The surface at stake here is one face of a small, strand-rich domain, together with the loop that runs beside it. The strands offer a greasy patch edged with polar and positively charged side chains, while the loop, with its small residues, offers much of its own backbone. The target is the secretion system C-terminal sorting domain-containing protein from Tannerella serpentiformis, and the binder is a nanobody, a single antibody domain that reaches its target mainly through three loops, CDR1 to CDR3. Structures and binding effects alike are computed in this account; nothing has been measured.

Target sequence: MLRGASEDQIDQTAPQLEAASIRVWAHEGVLYIESDRRTRAEVYTRSGALYKRIDVAEGQTREPLAEGFYVVVIDGKTHKVVVK

Starting nanobody: QVQLQESGGGLVQAGGSLRLSCAASGRTSSIRGMGWFRQAPGKEREFVATINWVIDLTYYTDSVKGRFTISRDNAKNTVYLQMNSLKPDDTAVYYCAANVNPYRPLTDVTSYDYWGQGTQVTVSS

Modelled complex:
Amino acid sequence: MLRGASEDQIDQTAPQLEAASIRVWAHEGVLYIESDRRTRAEVYTRSGALYKRIDVAEGQTREPLAEGFYVVVIDGKTHKVVVK
Amino acid sequence: QVQLQESGGGLVQAGGSLRLSCAASGRTSSIRGMGWFRQAPGKEREFVATINWVIDLTYYTDSVKGRFTISRDNAKNTVYLQMNSLKPDDTAVYYCAANVNPYRPLTDVTSYDYWGQGTQVTVSS
Repeated sequence: MLRGASEDQIDQTAPQLEAASIRVWAHEGVLYIESDRRTRAEVYTRSGALYKRIDVAEGQTREPLAEGFYVVVIDGKTHKVVVK
Repeated sequence: QVQLQESGGGLVQAGGSLRLSCAASGRTSSIRGMGWFRQAPGKEREFVATINWVIDLTYYTDSVKGRFTISRDNAKNTVYLQMNSLKPDDTAVYYCAANVNPYRPLTDVTSYDYWGQGTQVTVSS
């Protein structure tokens, strides 16, 4: 019994606001971020210190990083990455 | 500003357990990490256990690994230190600390600008 939901309209306006399509990986010394929208990423080191902030474009963003363990935070979600 | 209140200290026999709590109030949205340091008489304040609030990564000094567990509750602004298998060498005043500068490492005492008043933990033989 959903008001106004005829309701499939709600799906068109709500779910995409919370379910961004973001992929994070590393290959050969480069951090890759694939995003369906413009956003920002924060890269943390193993010590818990913020290392850098990255402006993330819609599409693929490439960021060279030194070898190491990092935690990348995008839209409040964490992604653990090992850069080799 | 941030205010920190510790609780849960006390006297316990060696091998026993204690759970410390630290509640943060004030401008808690600025907190990037929290944790515990301790100071025994005549010694400098030393790192015990800390947690990064953004990435939920925890850090422990070597002498407490496997015995102590730091955690935070879902309501945020509170951290706990579960201390198991306590030893007389764990006797100290335990201080809660909060870090608001994201660029500083969380295991360094100088990374913390806000401190609680301390709670005494005494471990007897």

Residues are numbered sequentially along each chain. On the target, Y44, R53, F69, V71, V73, T78 and K80 lie in strands, and R46, S47, G48, A49 and L50 form the loop. The starting nanobody is the first parent sequence, and the model does not settle on a clear placement for it. Each mutant is compared with the parent sequence of its moment, which changes only when a mutant is predicted to do better.

The first mutant carries the swap V100E, in CDR3 of the binder. Status of V100E: predicted affinity is about the same as that of the parent sequence, which stays in place. The swap trades a neutral, greasy side chain for a negatively charged one. Neither version has a clear modelled placement, so the contacts cannot explain the result.

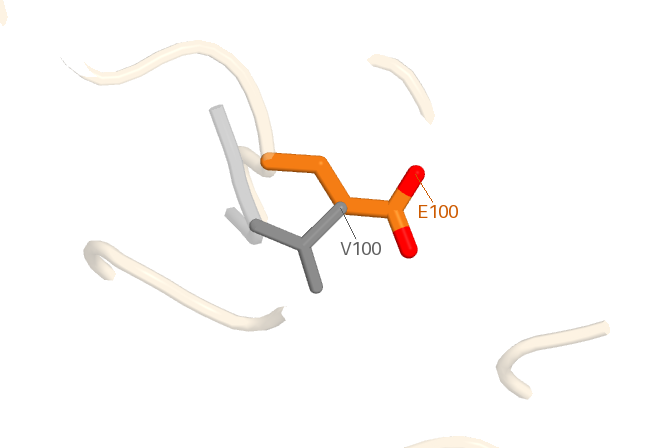
V100E in close-up, with the old side chain in gray and the new one in orange; no target residue, which would be blue, is close enough to be drawn. Here and below, any dashes link polar atoms that lie close in one sampled model; the discussion ignores those that don't recur across predictions.

The next mutant carries T107Y, further along CDR3. Here is the call for T107Y: predicted binding is up, and the mutant becomes the parent sequence. T107 has no clear placement to compare with, but Y107 rests against the target's S47, in the loop. A plausible reason is size, since tyrosine brings a broad aromatic ring where threonine is small.

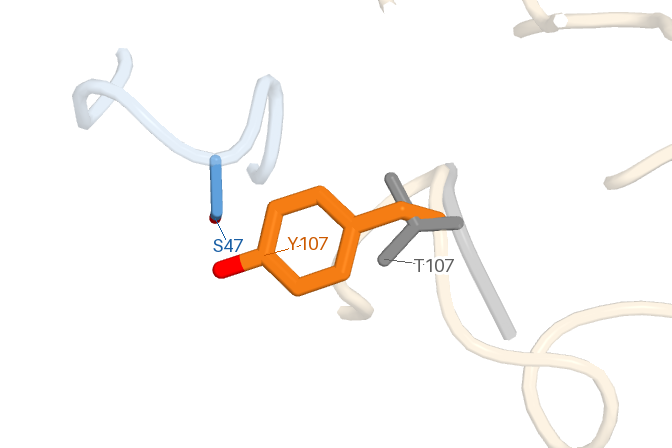
T107Y beside the target's S47.

Now CDR2, with the swap I55W. Under I55W, predicted binding to the target is far worse, and the parent sequence is kept. In the parent, I55 sits against the target's Y44 and V71, two strand residues. With W55 the model no longer finds a clear placement. Tryptophan is greasy too, so its much greater bulk is the likelier problem.

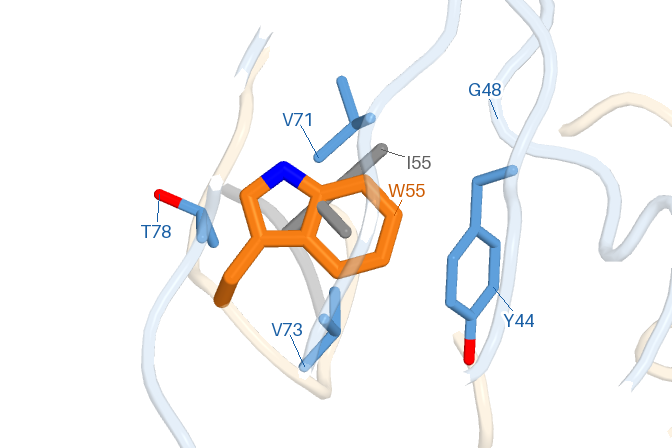
I55W near the target's Y44, G48, V71, V73 and T78.

Two swaps come together in the following mutant: V54I in CDR2 and L106G in CDR3. Status of V54I with L106G: predicted affinity is lower than the parent's, so neither swap is carried forward. V54 lies against the target's Y44, while L106 pairs backbone to backbone with S47. Both contacts disappear along with the clear placement. Isoleucine is only slightly larger than valine, whereas glycine removes a whole side chain, but the pair cannot show which change matters.

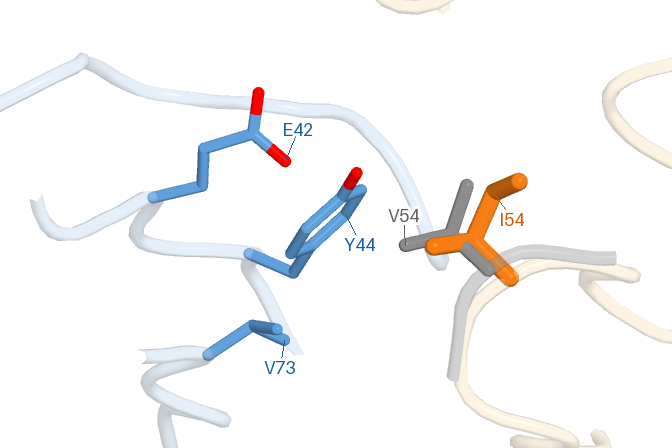
V54I near the target's E42, Y44 and V73.

Another pair follows: N52R in CDR2 and P102R in CDR3. Here is the call for N52R with P102R: predicted binding is far down, and the parent sequence stands. The side chain of N52 hydrogen-bonds to the backbone of the target's G48. P102 rests on L50 and also shares a backbone-to-backbone hydrogen bond with it. Neither contact survives in a clear pose. Two long, positively charged side chains probably suit this surface poorly, given that R46 and R53 already make it positive, though the blame cannot be divided between them.

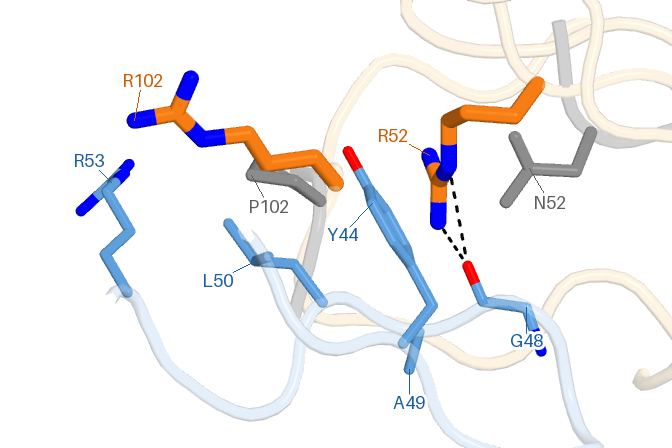
N52R and P102R near the target's Y44, G48, A49, L50 and R53.

The next mutant returns to position 106 with L106T. Under L106T, predicted binding to the target is better, and threonine joins the parent sequence. The backbone pairing with S47 is kept. In addition, the T106 side chain hydrogen-bonds to the backbone of S47 and rests on G48. The gain probably reflects polarity: threonine can hydrogen-bond through its side chain, and leucine cannot.

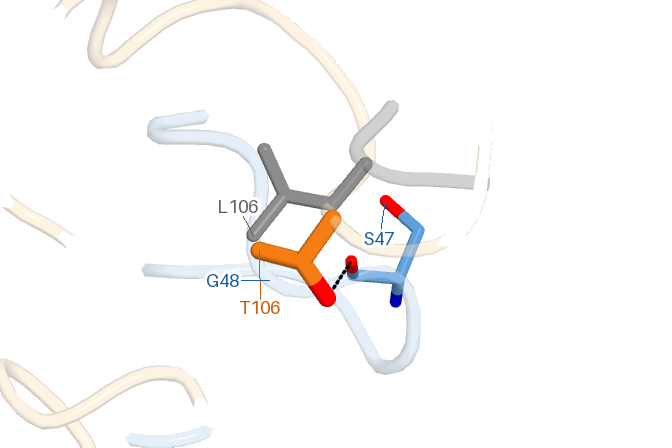
L106T beside the target's S47 and G48.

D56E in CDR2 and N99L in CDR3 arrive together. Status of D56E with N99L: predicted affinity is improved over the parent sequence, and both swaps are carried forward. D56 has no lasting contact with the target, and E56, one carbon longer, just reaches T78. Position 99 has no lasting contact before or after. Meanwhile T106 loses its contact with G48. These small shifts do not account for the gain, and the two swaps cannot be separated.

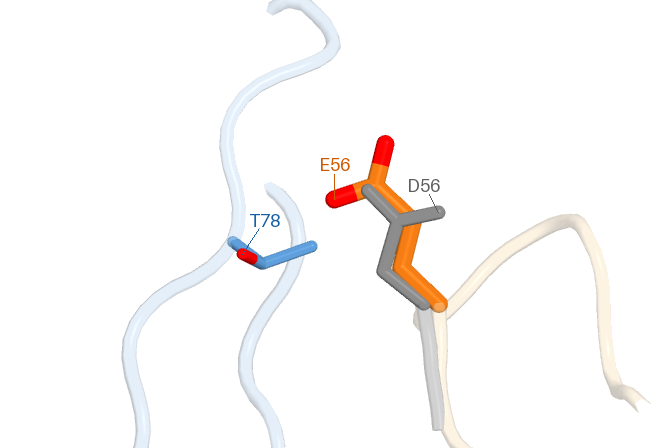
D56E beside the target's T78.

Next comes Y59W, at the end of CDR2. Here is the call for Y59W: predicted binding is about flat, so tyrosine stays. The Y59 side chain hydrogen-bonds to the backbone of the target's R46 and G48 and lies against S47. W59 keeps the bond to R46 and the contact with S47, and gains one with G48. Elsewhere E56 bonds to T78 and L57 meets V71, but N52 loses its bond to G48 and V54 its contact with Y44. Gains and losses may roughly cancel, and a large aromatic ring is present either way.

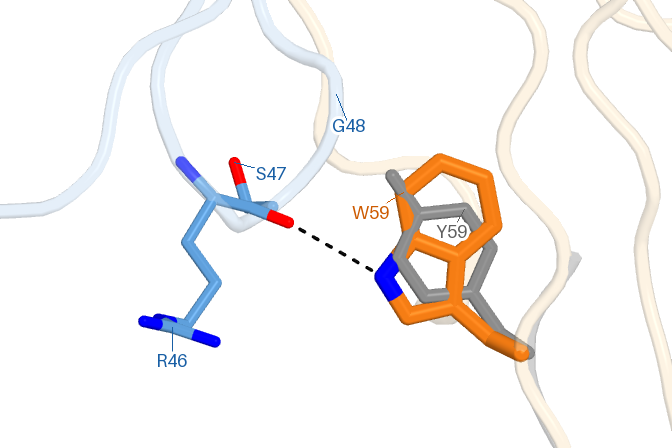
Y59W near the target's R46, S47 and G48.

The swap P102I tests the CDR3 residue that rests on L50. Under P102I, predicted binding to the target is worse, and proline remains in the parent sequence. I102 shows the same contacts as P102: the backbone pairing with L50 and the side chain resting on it. The contacts therefore do not explain the loss. One possibility is that proline's rigidity helps hold the loop in shape.

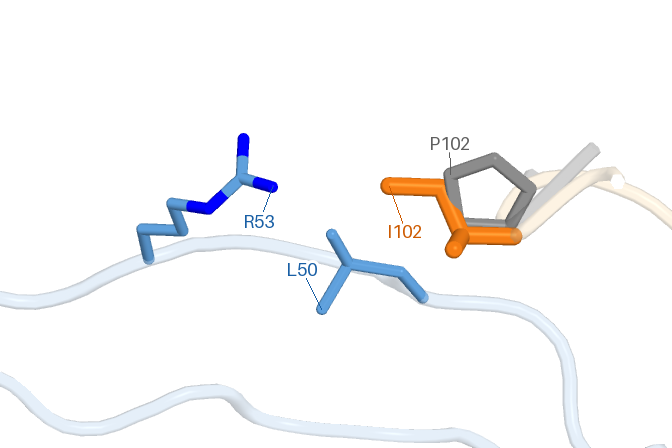
P102I near the target's L50 and R53.

I55V in CDR2 and P105N in CDR3 are swapped as a pair. Status of I55V with P105N: predicted affinity is improved over the parent sequence, and both are carried forward. V55 keeps the contacts with Y44 and V71 and adds G48. P105 only grazes S47 and A49, whereas N105 lies firmly against S47. Around them, E56 now hydrogen-bonds to T78 and rests on it, and the Y59 side chain adds a bond to the backbone of S47. A slightly smaller greasy side chain may fit better at 55, but the gain belongs to the pair.

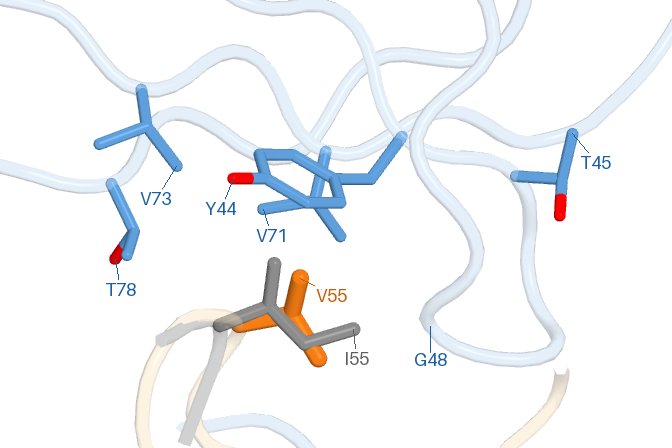
I55V near the target's Y44, T45, G48, V71, V73 and T78.

Y103E and D113A, both in CDR3, make up the next mutant. Here is the call for Y103E with D113A: predicted binding is about level, so the parent sequence is unchanged. Y103 rests on L50 and hydrogen-bonds to the target's R53. E103 merely brushes A49 and L50, and P102 loses its side-chain contact with L50, while L57 gains one with K80. Position 113 touches nothing steadily in either version. Glutamate's negative charge near the positive R53 may offset some of the loss, though no direct contact between them is modelled.

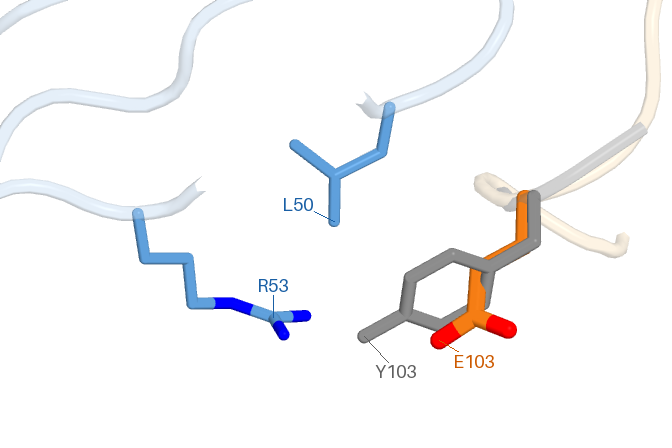
Y103E near the target's L50 and R53.

The following mutant carries N105T alone. Under N105T, predicted binding to the target is essentially unaffected, and asparagine stays. N105 and T105 both lie against S47. The two side chains are small and polar, which probably explains why they are interchangeable here.

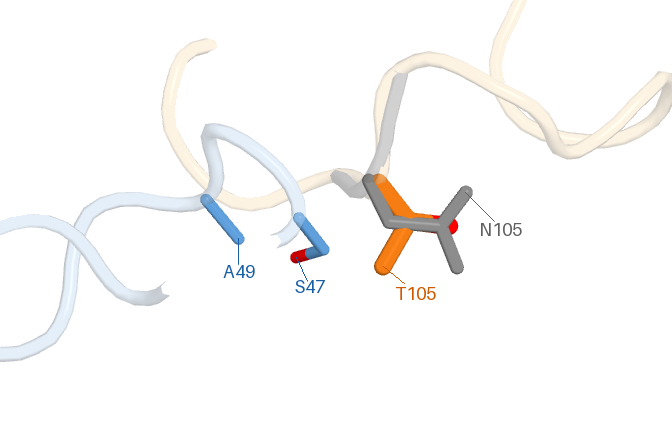
N105T near the target's S47 and A49.

L57I in CDR2 is now paired with N105Y in CDR3. Status of L57I with N105Y: predicted affinity is far below the parent's, and neither swap is kept. L57 lightly touches the target's R46, F69, V71 and K80, and N105 rests on S47. The mutant has no clear placement. L57I alters shape but barely size, while N105Y adds a bulky ring, so crowding at 105 is a reasonable suspicion, not a demonstrated cause.

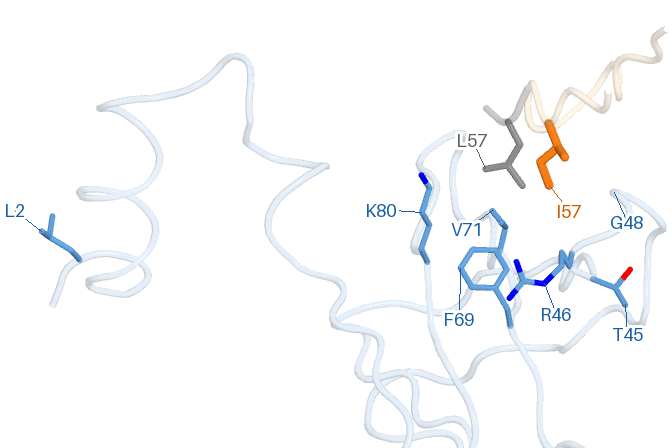
L57I near the target's L2, T45, R46, G48, F69, V71 and K80.

Position 59 returns with Y59S. Here is the call for Y59S: predicted binding is far down, and tyrosine holds its place. In the parent, the Y59 side chain hydrogen-bonds to the backbone of R46, S47 and G48 and covers S47. S59 only grazes R46. L57 picks up a contact with R46, but V55 lets go of G48 and E56 loses T78. Serine is polar but probably too small to span the same stretch of loop.

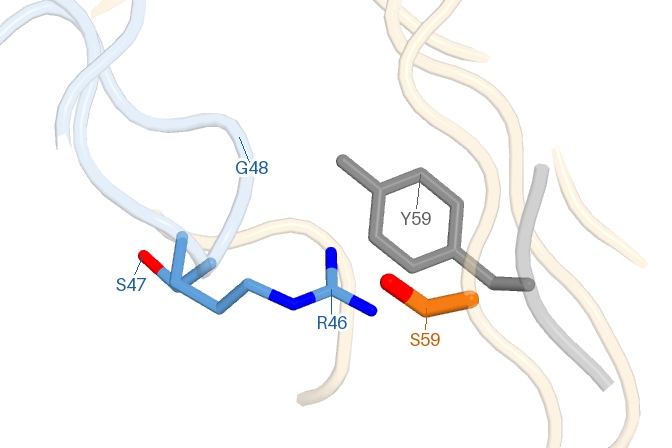
Y59S near the target's R46, S47 and G48.

Position 103 is revisited with Y103V. Under Y103V, predicted binding to the target is far worse, and the parent sequence stays. V103 pairs backbone to backbone with L50, but the side-chain contact with L50 and the hydrogen bond to R53 are gone. New contacts form elsewhere, including a salt bridge from the binder's R32 to the target's E42, while V55 loses G48 and E56 loses T78. Valine has no polar group to offer R53, which may be why these gains do not compensate.

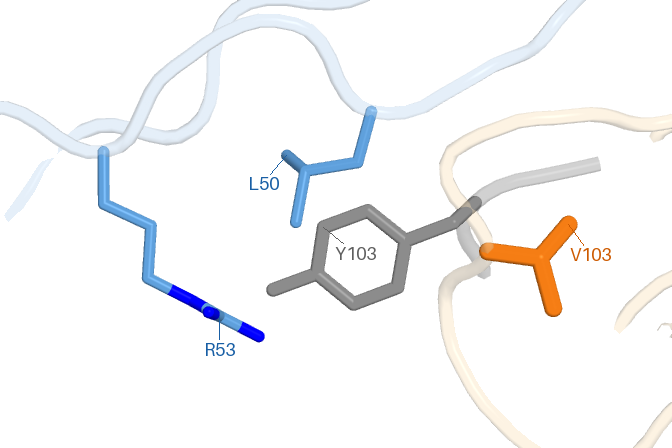
Y103V near the target's L50 and R53.

P102L and N105T, both in CDR3, come next. Status of P102L with N105T: predicted affinity is far lower than the parent's, so both are dropped. L102 keeps the backbone pairing with L50 but not the side-chain contact, T105 loses S47, and the whole binder shifts. T106 gains contacts with S47 and L57 gains R46, while R32 loses its bond to Y44, V55 loses G48 and E56 loses its bond to T78. Because N105T alone is nearly neutral in this same parent, suspicion falls on P102L, or on the combination.

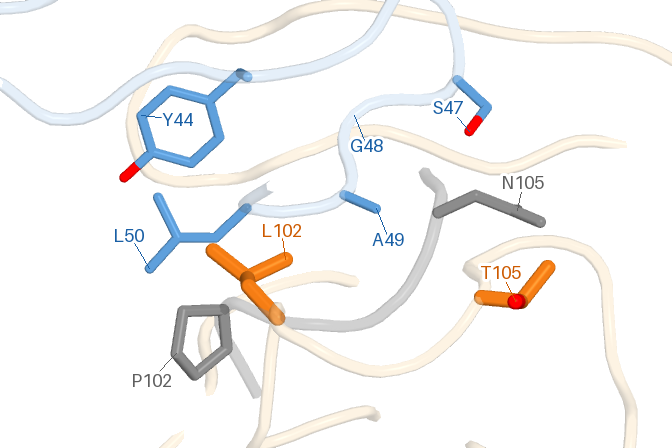
P102L and N105T near the target's Y44, S47, G48, A49 and L50.

The last mutant carries N52D in CDR2 and R104N in CDR3. Here is the call for N52D with R104N: predicted binding is far down, and the parent sequence stands. The N52 side chain hydrogen-bonds to the backbone of G48, and R104 grazes G48 and A49. Neither swap leaves a clear placement. Aspartate nearly matches asparagine in size but carries a negative charge, and R104N removes a positive one; either change could be responsible.

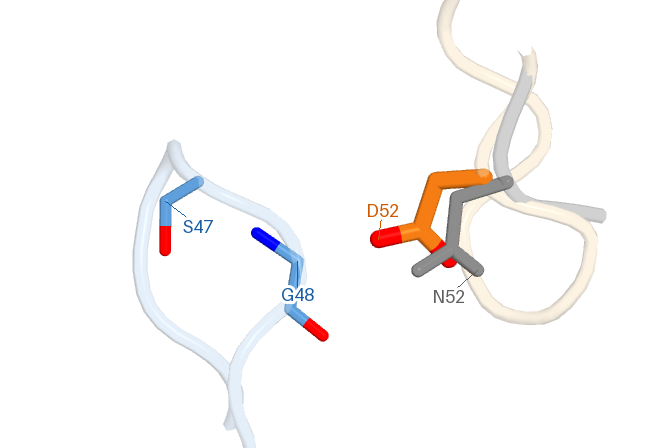
N52D, laid onto the earlier design's pose, near the target's S47 and G48.

The best design is therefore the parent sequence left by I55V with P105N. It differs from the start by I55V, D56E, N99L, P105N, L106T and T107Y, and is predicted to bind far better, through an interface modelled with moderate confidence.

Final nanobody: QVQLQESGGGLVQAGGSLRLSCAASGRTSSIRGMGWFRQAPGKEREFVATINWVVELTYYTDSVKGRFTISRDNAKNTVYLQMNSLKPDDTAVYYCAALVNPYRNTYDVTSYDYWGQGTQVTVSS

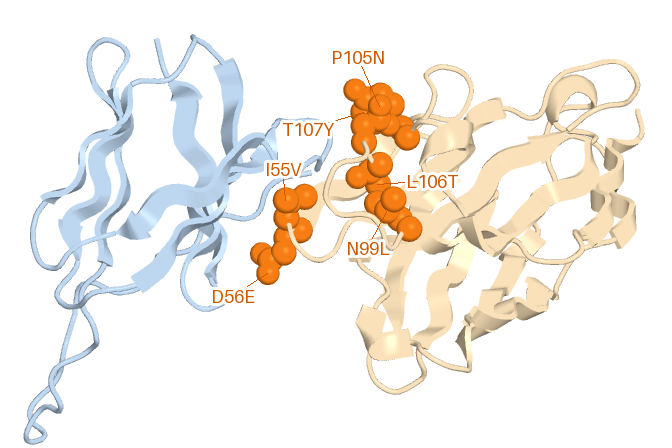
The whole final complex, with the target in pale blue, the binder in pale orange, and the side chains that differ from the start as orange spheres.

What does this target want from a binder? The predictions favor a CDR2 that covers the strands and a CDR3 that follows the loop. Against Y44 and V71, position 55 calls for a compact greasy side chain: valine does well, albeit in a pair, and tryptophan alone is badly tolerated. Position 59 needs a large aromatic that can also hydrogen-bond to the loop's backbone; tyrosine and tryptophan serve about equally, and serine fails. Asparagine is the safe choice at 52, since arginine and aspartate both appear in poor mutants, though never alone.

In CDR3, proline at 102 is favored over isoleucine, and probably over leucine. Tyrosine at 103 meets both L50 and R53; valine is a poor substitute, while glutamate holds level alongside D113A. Beside S47, position 105 accepts small polar residues, position 106 prefers threonine to leucine, and position 107 gains from tyrosine. Glutamate at 56 can reach T78, but its own share of the benefit is unproven.

The main things to avoid are excess bulk at 55, loss of the ring at 59, and a purely greasy side chain at 103. Added positive charge at 52 and 102 also looks unwise, on the evidence of one double mutant.